# A nanobody on the helices of FlaI

The surface this nanobody covers is built from two helical stretches of FlaI, a flagellar rod protein from Pseudoalteromonas. One, near the N-terminus, mixes acidic side chains with leucines and an alanine. The other, from the middle of the sequence, presents glutamines, a tyrosine, a leucine and a cysteine.

The target sequence: MSGELDKLADYLEDLEAHCVAGELDKAETTLSKLDVSLRSIFSNTALNLSEQQVQYLQNCYTNIVDLNAKLQMQKADVTSQLSKHMGNQKKINAYKSI

The starting nanobody: QVQLVESGGGPVEAGGSLRLSCAASGRNLSTYSMAWFRQAPGKEREFLSVLDLRSGSTSIADSVKGRFTMSRDPAKITVYLQMNGLKPEDTAVYYCAAGHRYRAFFGTSSSRYDDWGQGTQVTVSS

In silico complex, binder last:
């Protein structure tokens, strides 16, 4: 019983830490493991979570998934801005070589 | 790494009420859950309640549900245990503890908590 909940807690801790550190590829991998763990826990009728624990888990999962999605969008936006900047620098350098 | 200081214990008559306080200090307190445990002489520590410092979510043990309530002061990193309808069997040393928010919240074992206060004695006379 506690082994499944311990794994769940570990994945939540890891996912949050990866998001905070900006390690978004690791965050997506951990999210996949978390999803598998959640399916196992909720398919197991012998595992009894209290109403308070289920609600807490739902809130934590939603908040972390939302954070991860926002960080992935921010990473994509920053990458787009950097690509525009580097493209402008190439144009400037091309003028200089003429 | 979290320092915890309990207060508010003491003698009380059966049927009475007490409010315990636990002040926390340290870094990154929002990554912690805080809990109340108690230990009667010759018994193991018993989980009573947990509160997630980031969200304010709480969970309370069935054995004290309806009589005990855990809360926090949003202006301070202080948690409370309001104890009503006290009985002689509630006589124990009450401990405040802190552990990582997810691991602590999903379990009732004292091993999930890394930081502990010194405890405060509650004595309920019949």
């Amino acid at each position: 019983m506690s082994g499944e909940l311990d794994k769940l807690a570990d994945y939540l801790e890891d996912l949050e830490a990866h998001c905070v550190a900006g390690e978004l590829d690791k965050a997506e991998t951990t999210l996949s493991k978390l999803d598998v763990s959640l399916r196992s826990i909720f398919s197991n009728t012998a595992l009894n979570l209290s109403e308070q624990q289920v609600q807490y888990l739902q809130n934590c999962y939603t908040n972390i998934v939302d954070l991860n999605a926002k960080l992935q969008m921010q990473k994509a936006d920053v990458t787009s801005q950097l690509s525009k900047h580097m493209g402008n620098q190439k144009k400037i350098n091309a003028y200089k070589s003429i | 790494q979290v320092q915890l200081v309990e207060s508010g214990g003491g003698p009380v008559e059966a049927g009475g009420s007490l409010r315990l306080s636990c002040a926390a200090s340290g870094r990154n307190l929002s990554t912690y859950s805080m809990a109340w445990f108690r230990q009667a002489p010759g018994k193991e520590r018993e989980f009573l309640s947990v509160l997630d410092l980031r969200s304010g979510s709480t969970s309370i043990a069935d054995s004290v549900k309806g009589r005990f309530t855990m809360s926090r002061d949003p202006a301070k990193i202080t948690v409370y245990l309001q104890m009503n309808g006290l009985k002689p069997e509630d006589t124990a040393v009450y401990y405040c503890a802190a552990g990582h928010r997810y691991r602590a919240f999903f379990g009732t074992s004292s091993s999930r908590y890394d930081d502990w206060g010194q405890g405060t004695q509650v004595t309920v006379s019949s």

Residues are numbered sequentially along each chain, not by an antibody scheme. Every structure and outcome here is computed, with a prediction model's score for the interface standing in for any experiment.

At the start, the binder's CDR2 loop lies by target Q52 and Y56 and also reaches E16. Its CDR3 loop spans both helices, pairing arginines with target D6, D10 and E16 and laying aromatic rings over the nonpolar surface. Each trial makes one or more swaps in the binder and is compared with the baseline, the best design up to that point.

## The acidic helix and the outlying loop positions

Trial 1 makes the CDR2 swap R54S, and the result is superior by the score. The arginine forms a salt bridge with target E16, whereas the serine has no lasting contact with FlaI. The contacts alone do not explain the gain. Binder R101 also pairs with E16, so a second long, positive side chain there may simply be crowding it. R54S enters the baseline.

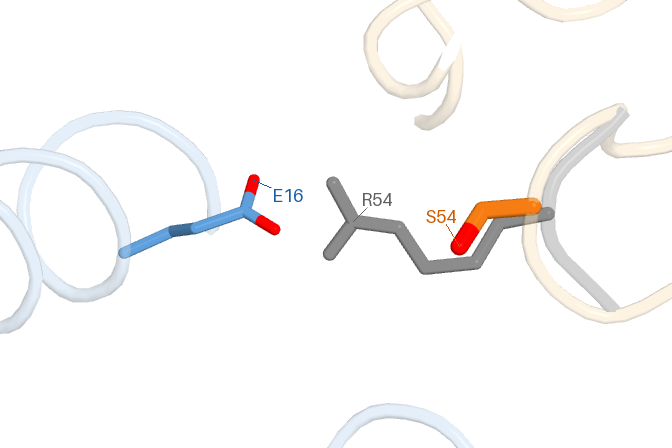
R54S beside target E16, with the old side chain in gray, the new one in orange and target residues in blue. Only one of the repeated predictions is pictured each time, with dashes for its possible hydrogen bonds; the text goes by what most predictions agree on, which may be fewer bonds.

Trial 2, R103K in CDR3, scores about level with the baseline and is not kept. Arginine bridges to target D6 and D10, while lysine bridges to D10 and E13, and binder F106 loses touch with target L8. With acids spaced along this helix, a flexible positive side chain can apparently change partners at little cost.

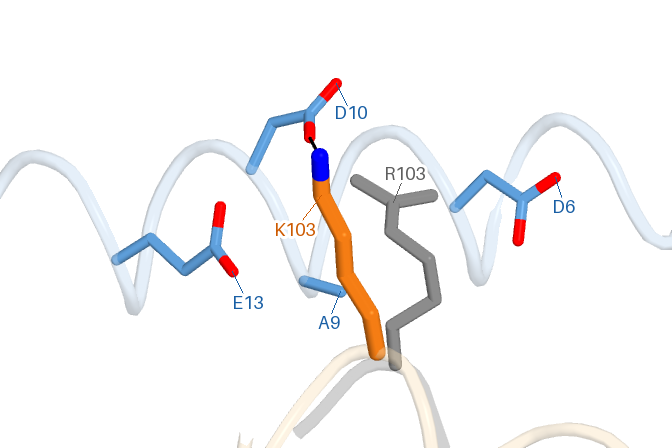
R103K with target D6, A9, D10 and E13.

In trial 3, N28A+S111G leaves the score essentially unchanged. Neither position, one in CDR1 and the other in CDR3, holds a contact with the target before or after, which fits the neutral result. The baseline stays as it is.

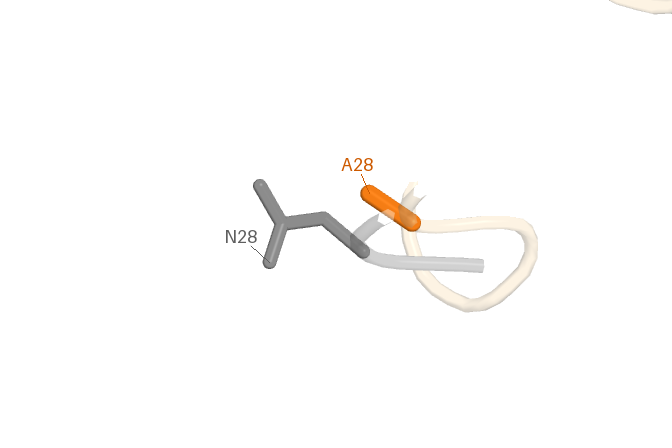
N28A, with no target residue near enough to be drawn.

## Around the target's Y56 and E16

Trial 4 combines D52M+F105I and is far inferior by the score. In the baseline, binder D52 in CDR2 hydrogen-bonds to target Y56 and rests against it, and F105 in CDR3 leans on the same tyrosine. The model cannot place the variant reliably, so there are no new contacts to read. Methionine gives up the carboxylate and isoleucine the flat ring, and either loss could be responsible.

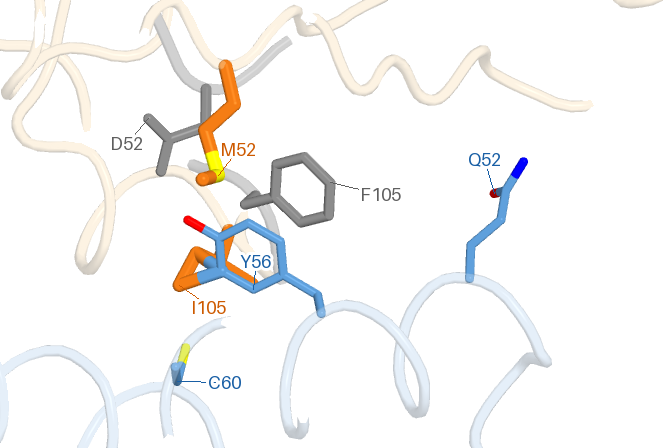
D52M+F105I with target Q52, Y56 and C60.

For S59T+Y102D, trial 5, the score is again far inferior. Binder S59 in CDR2 touches and hydrogen-bonds to target Q52. Y102 in CDR3 lies between the helices against target A9, L12, E13, E16, Y56 and C60, with a hydrogen bond to E16. The variant has no dependable position on FlaI. Putting a small, negative side chain beside the target's glutamates is the likelier cause, though the pair cannot be separated.

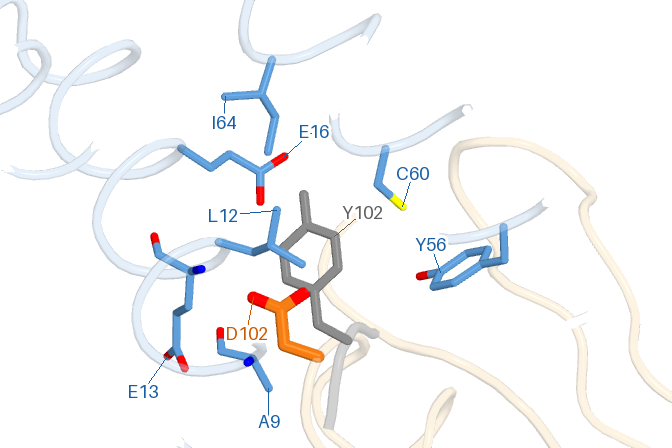
Y102D laid onto the earlier design's pose, among target A9, L12, E13, E16, Y56 and C60.

Trial 6 changes only R101Q, in CDR3, and the design comes out far inferior. The arginine forms a salt bridge with target E16 and a backbone hydrogen bond to Y56, and with glutamine the predicted docking becomes uncertain. Glutamine has the same backbone groups, so the missing charge or reach is the more plausible explanation. Compare trial 1: salt bridges to the same target residue can differ greatly in worth.

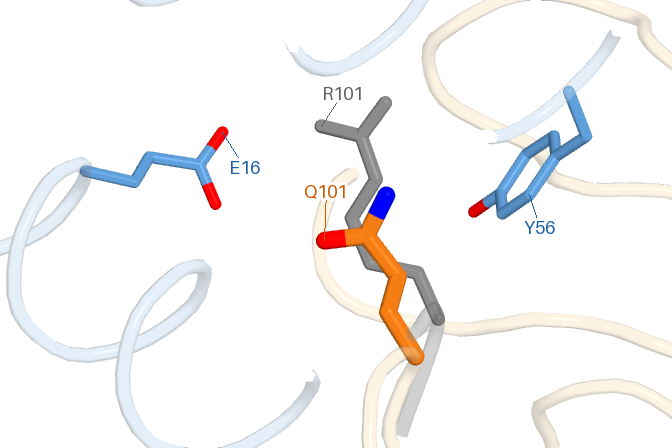
R101Q overlaid on the earlier pose, with target E16 and Y56.

D52N, alone in trial 7, proves far inferior by the score. The aspartate's hydrogen bond and close fit to target Y56 give way to a complex the model cannot settle on. Asparagine is almost the same size, but it is neutral and replaces an accepting oxygen with a donating nitrogen. This suggests that the carboxylate itself matters, perhaps as a strong acceptor for the tyrosine hydroxyl.

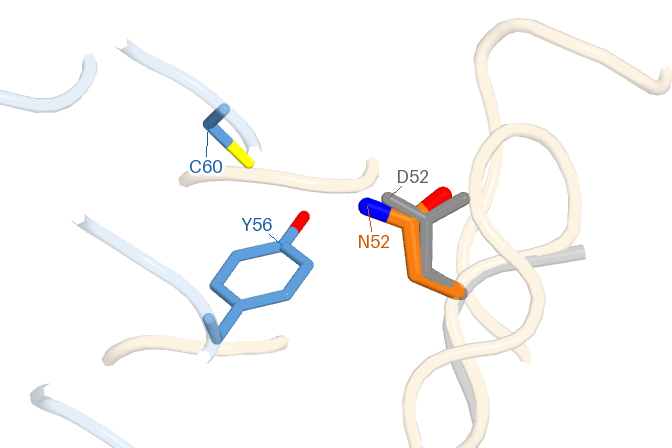
D52N set onto the earlier pose, near target Y56 and C60.

## The rim and the patch between the helices

Trial 8 tries R112Y in CDR3, and the score barely moves. The salt bridge to target D6 disappears, and the tyrosine settles against target M1, as does binder F106. Meanwhile binder R101 loses its backbone bond to target Y56, and Y102 draws away from target E13 and C60. The new contacts may offset these losses, or the lost ones may matter little. The swap is not adopted.

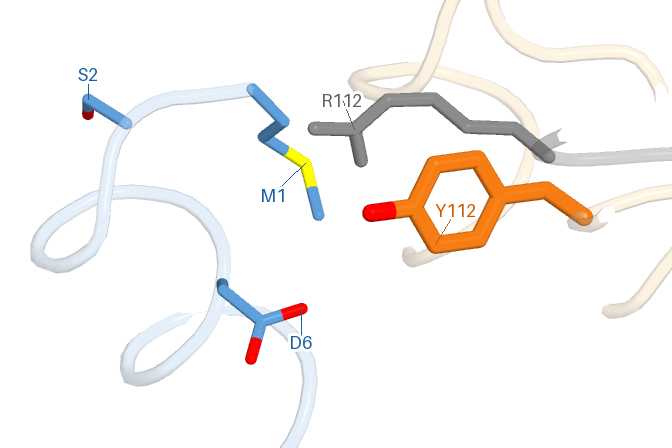
R112Y with target M1, S2 and D6.

Trial 9, S33R+D52N, is far inferior to the baseline. Binder S33 in CDR1 only grazes target Y56, while D52 hydrogen-bonds to it, and no trustworthy arrangement emerges once both are replaced. D52N does comparable damage alone, so we learn only that arginine at 33 does not rescue it.

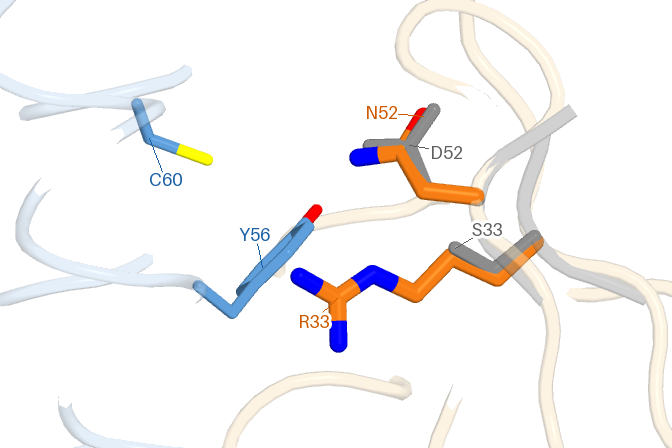
S33R+D52N superimposed on the earlier pose, with target Y56 and C60.

With T58L+F106A in trial 10, the design is far inferior by the score. Binder T58 in CDR2 just brushes target Q52, but F106 covers target L8, L12, Y56 and L57, a largely nonpolar patch spanning both helices. The variant's placement is unreliable. Alanine is too short to cover that patch, which makes it the stronger suspect, although T58L is not tested alone.

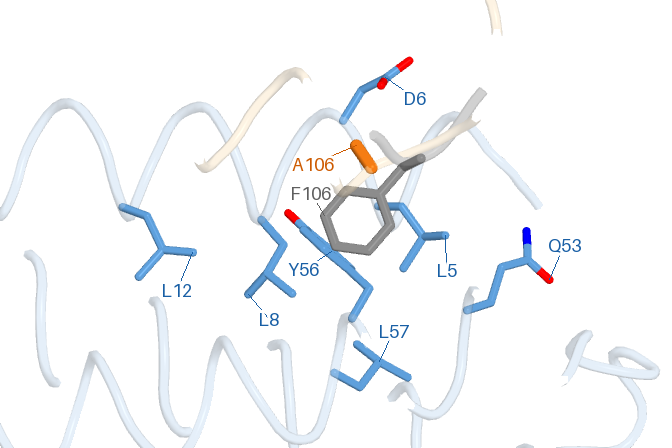
F106A facing target L5, L8, L12, Y56 and L57.

Trial 11 is S59H, which ends roughly tied with the baseline. Serine touches target Q52 and hydrogen-bonds to it; histidine drops that bond and lies against both Q52 and Q53. This edge seems to have room for a larger side chain and no strict need for the hydrogen bond. The baseline retains its serine.

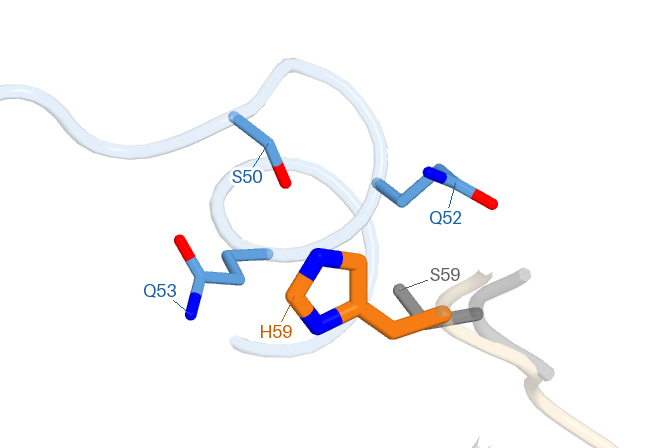
S59H with target S50, Q52 and Q53.

The score finds trial 12, Y102S+F106N, far inferior. Between them, the original rings cover the target's nonpolar surface from L8, A9 and L12 across to Y56, L57 and C60. With small polar residues in their place, the model finds no convincing way to dock the binder. Lost hydrophobic burial is a reasonable inference, but each swap's share is unknown.

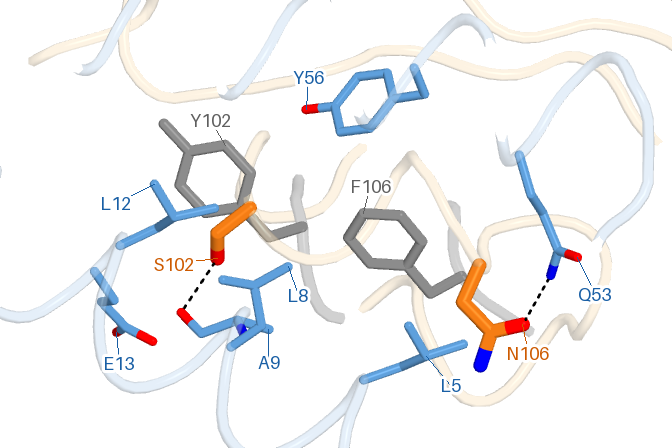
Y102S+F106N with target L5, L8, A9, L12, E13, Q53 and Y56.

Trial 13 pairs S59L+R112K, and the score rates it superior. Leucine rests against target Q52 without the serine's hydrogen bond, and lysine gives up the arginine's salt bridge to target D6 with no regular contact in its place. Leucine may fit well along the glutamine's methylene groups, and binder R103 still pairs with D6. Neither swap is tested alone, so the gain belongs to the pair. Both join R54S in the baseline.

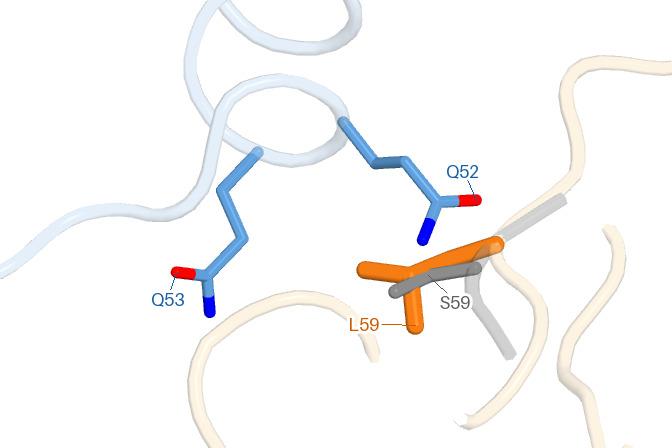
S59L next to target Q52 and Q53.

## The site of binder Y102 and the neighbouring CDR2 contacts

Y102W, in trial 14, is far inferior to this baseline. Tryptophan still meets target A9, L12, E13 and Y56 and lies against E16, but it loses the tyrosine's hydrogen bond to E16 and its contact with C60. Binder R101 loses its links to target E16 and Y56, and R103 moves from target D6 to E13. New contacts, from binder L59 to target Q53 and from F106 to target A9, do not compensate. The bulkier ring appears to displace its neighbours in the loop.

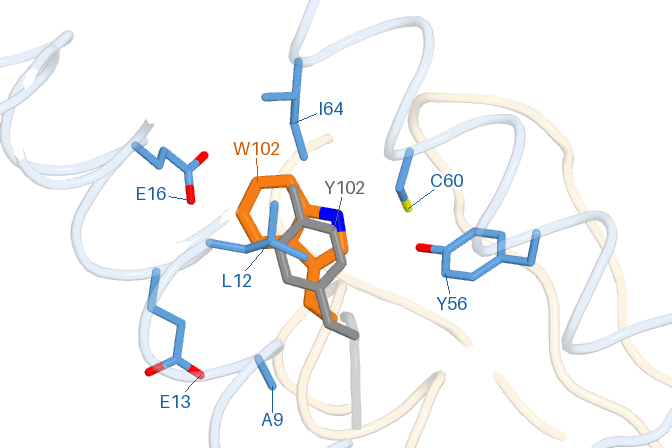
Y102W among target A9, L12, E13, E16, Y56 and C60.

Trial 15 makes L59I+R101G and also lands far inferior by the score. Binder L59 lies on target Q52, and R101 ties to target E16 and Y56, but the variant cannot be positioned with any certainty. Glycine removes the charge and may loosen the loop. That agrees with R101Q, though a contribution from the isoleucine cannot be excluded.

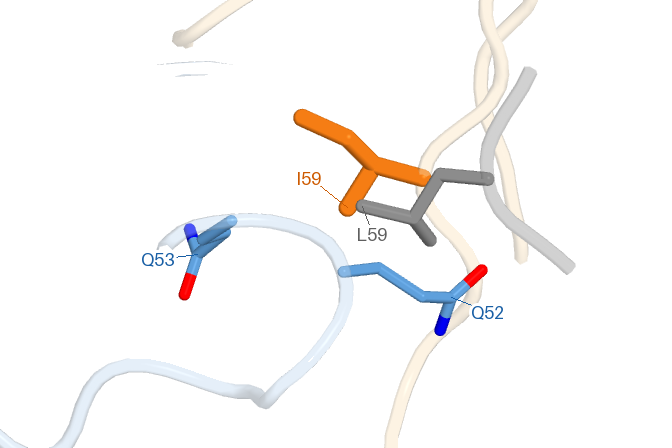
L59I with target Q52 and Q53.

In trial 16, Y102L gives a far inferior design. The tyrosine's broad fit between the helices and its hydrogen bond to target E16 are replaced by a docking too uncertain to interpret. Leucine is hydrophobic but shorter and without a ring or hydroxyl, so nonpolar character alone seems insufficient here.

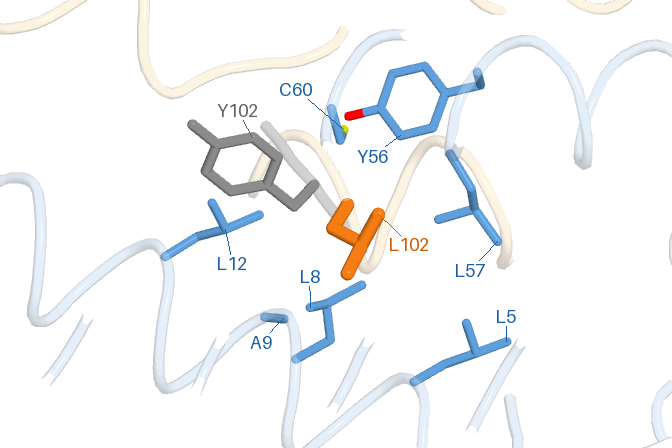
Y102L with target L5, L8, A9, L12, Y56, L57 and C60.

Trial 17, Y102I, is plainly inferior by the score. Isoleucine holds on to target A9 and L12 but no longer reaches E13, E16, Y56 or C60. Elsewhere, binder S57 gains a hydrogen bond to target N59, and F106 picks up target L49 and Q53. The side chain seems to fill only part of the tyrosine's site. Why it suffers less than leucine is not clear from the contacts.

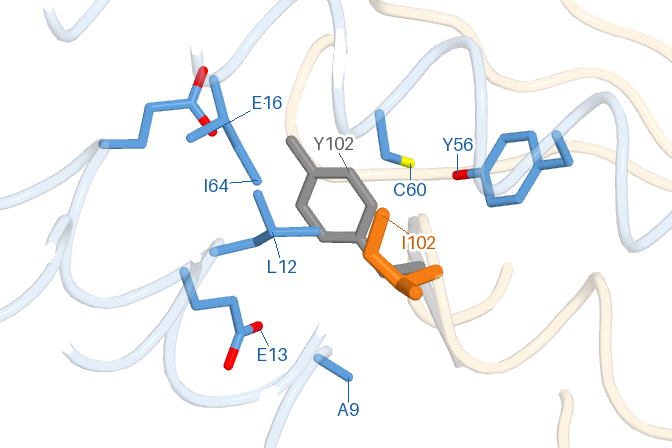
Y102I with target A9, L12, E13, E16, Y56 and C60.

Y102M+F105Y makes trial 18 far inferior to the baseline. Methionine touches target L8, A9 and Y56, giving up L12, E13, C60 and the bond to E16. Tyrosine at 105 stays on target Y56 but lacks the backbone hydrogen bond that F105 makes to Q53 in this baseline. Backbone bonds from binder I60 to target Q52 and from R101 to target Y56 also go. Binder T31, R103 and F106 gain contacts with target E16, E13 and Q53, respectively. The interface seems to shift, and the other results at 102 point to methionine without clearing F105Y.

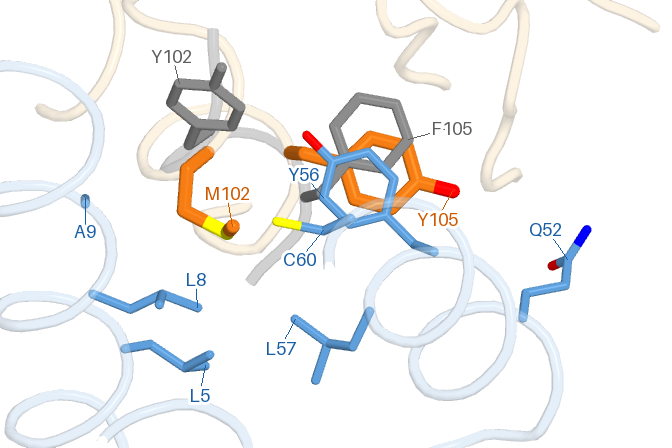
Y102M+F105Y with target L5, L8, A9, Q52, Y56, L57 and C60.

Trial 19 applies D52T+T58W, and by the score it is far inferior. Neither new side chain keeps hold of FlaI, so D52's bond to target Y56 and T58's faint touch on target Q52 both vanish. Binder R101 and Y102 also lose their contacts with target Y56, and H100 loses its hydrogen bond to target E13. This fits a role for D52 in positioning the binder around Y56, although the bulky tryptophan may contribute.

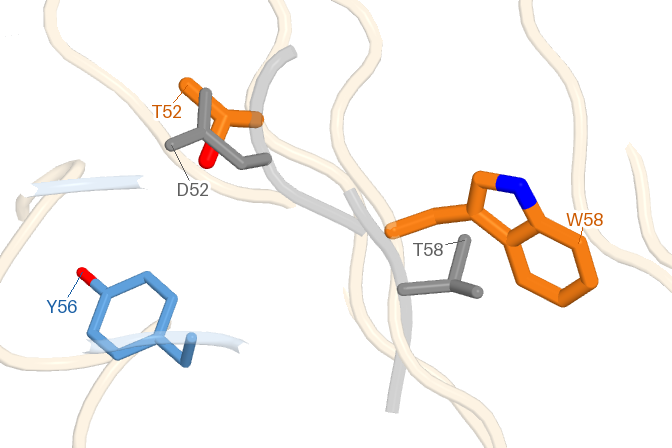
D52T+T58W near target Y56.

## The whole interface

The best design overall is that of trial 13, carrying R54S+S59L+R112K. It is far superior to the starting nanobody by the score, and its predicted interface is moderately confident.

Its sequence: QVQLVESGGGPVEAGGSLRLSCAASGRNLSTYSMAWFRQAPGKEREFLSVLDLSSGSTLIADSVKGRFTMSRDPAKITVYLQMNGLKPEDTAVYYCAAGHRYRAFFGTSSSKYDDWGQGTQVTVSS

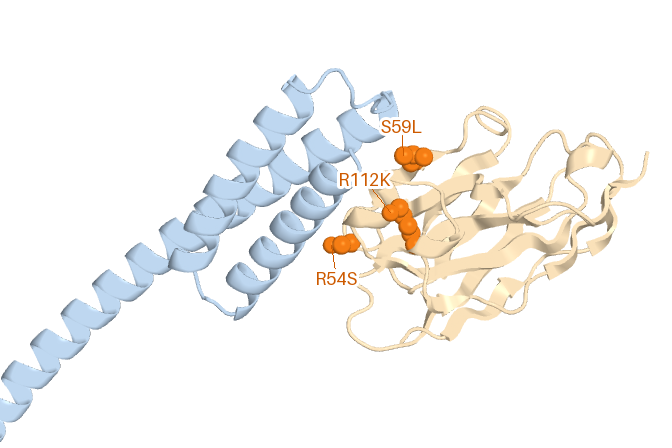
The final complex, with the target in pale blue, the binder in pale orange and the side chains that differ from the start as orange spheres.

The predictions favor a binder organized around target Y56 and E16, and single swaps give the clearest evidence for three binder positions. Position 52 needs aspartate, hydrogen-bonded to Y56, and even asparagine falls short. Position 101 favors arginine, paired with E16. Position 102 calls for tyrosine, which spans target A9, L12, Y56 and C60 while bonding to E16; neither a larger ring nor an aliphatic side chain matches it.

The phenylalanines at binder 105 and 106 also look worth preserving, though they are changed only in pairs. In the final model both lie on target Y56, and F106 also covers L5 and L57.

The edges allow more freedom. Binder 103 accepts arginine or lysine facing the acidic helix, and 112 does not need its salt bridge. Position 59 tolerates histidine against target Q52, with leucine there and lysine at 112 favored as a pair. At 54, serine is preferred to arginine.

For predicted binding, avoid neutralizing binder D52 or R101, replacing Y102, or leaving small or polar side chains over the target's nonpolar patch. Avoid judging a design by its salt bridges alone, too, since both improving trials give one up.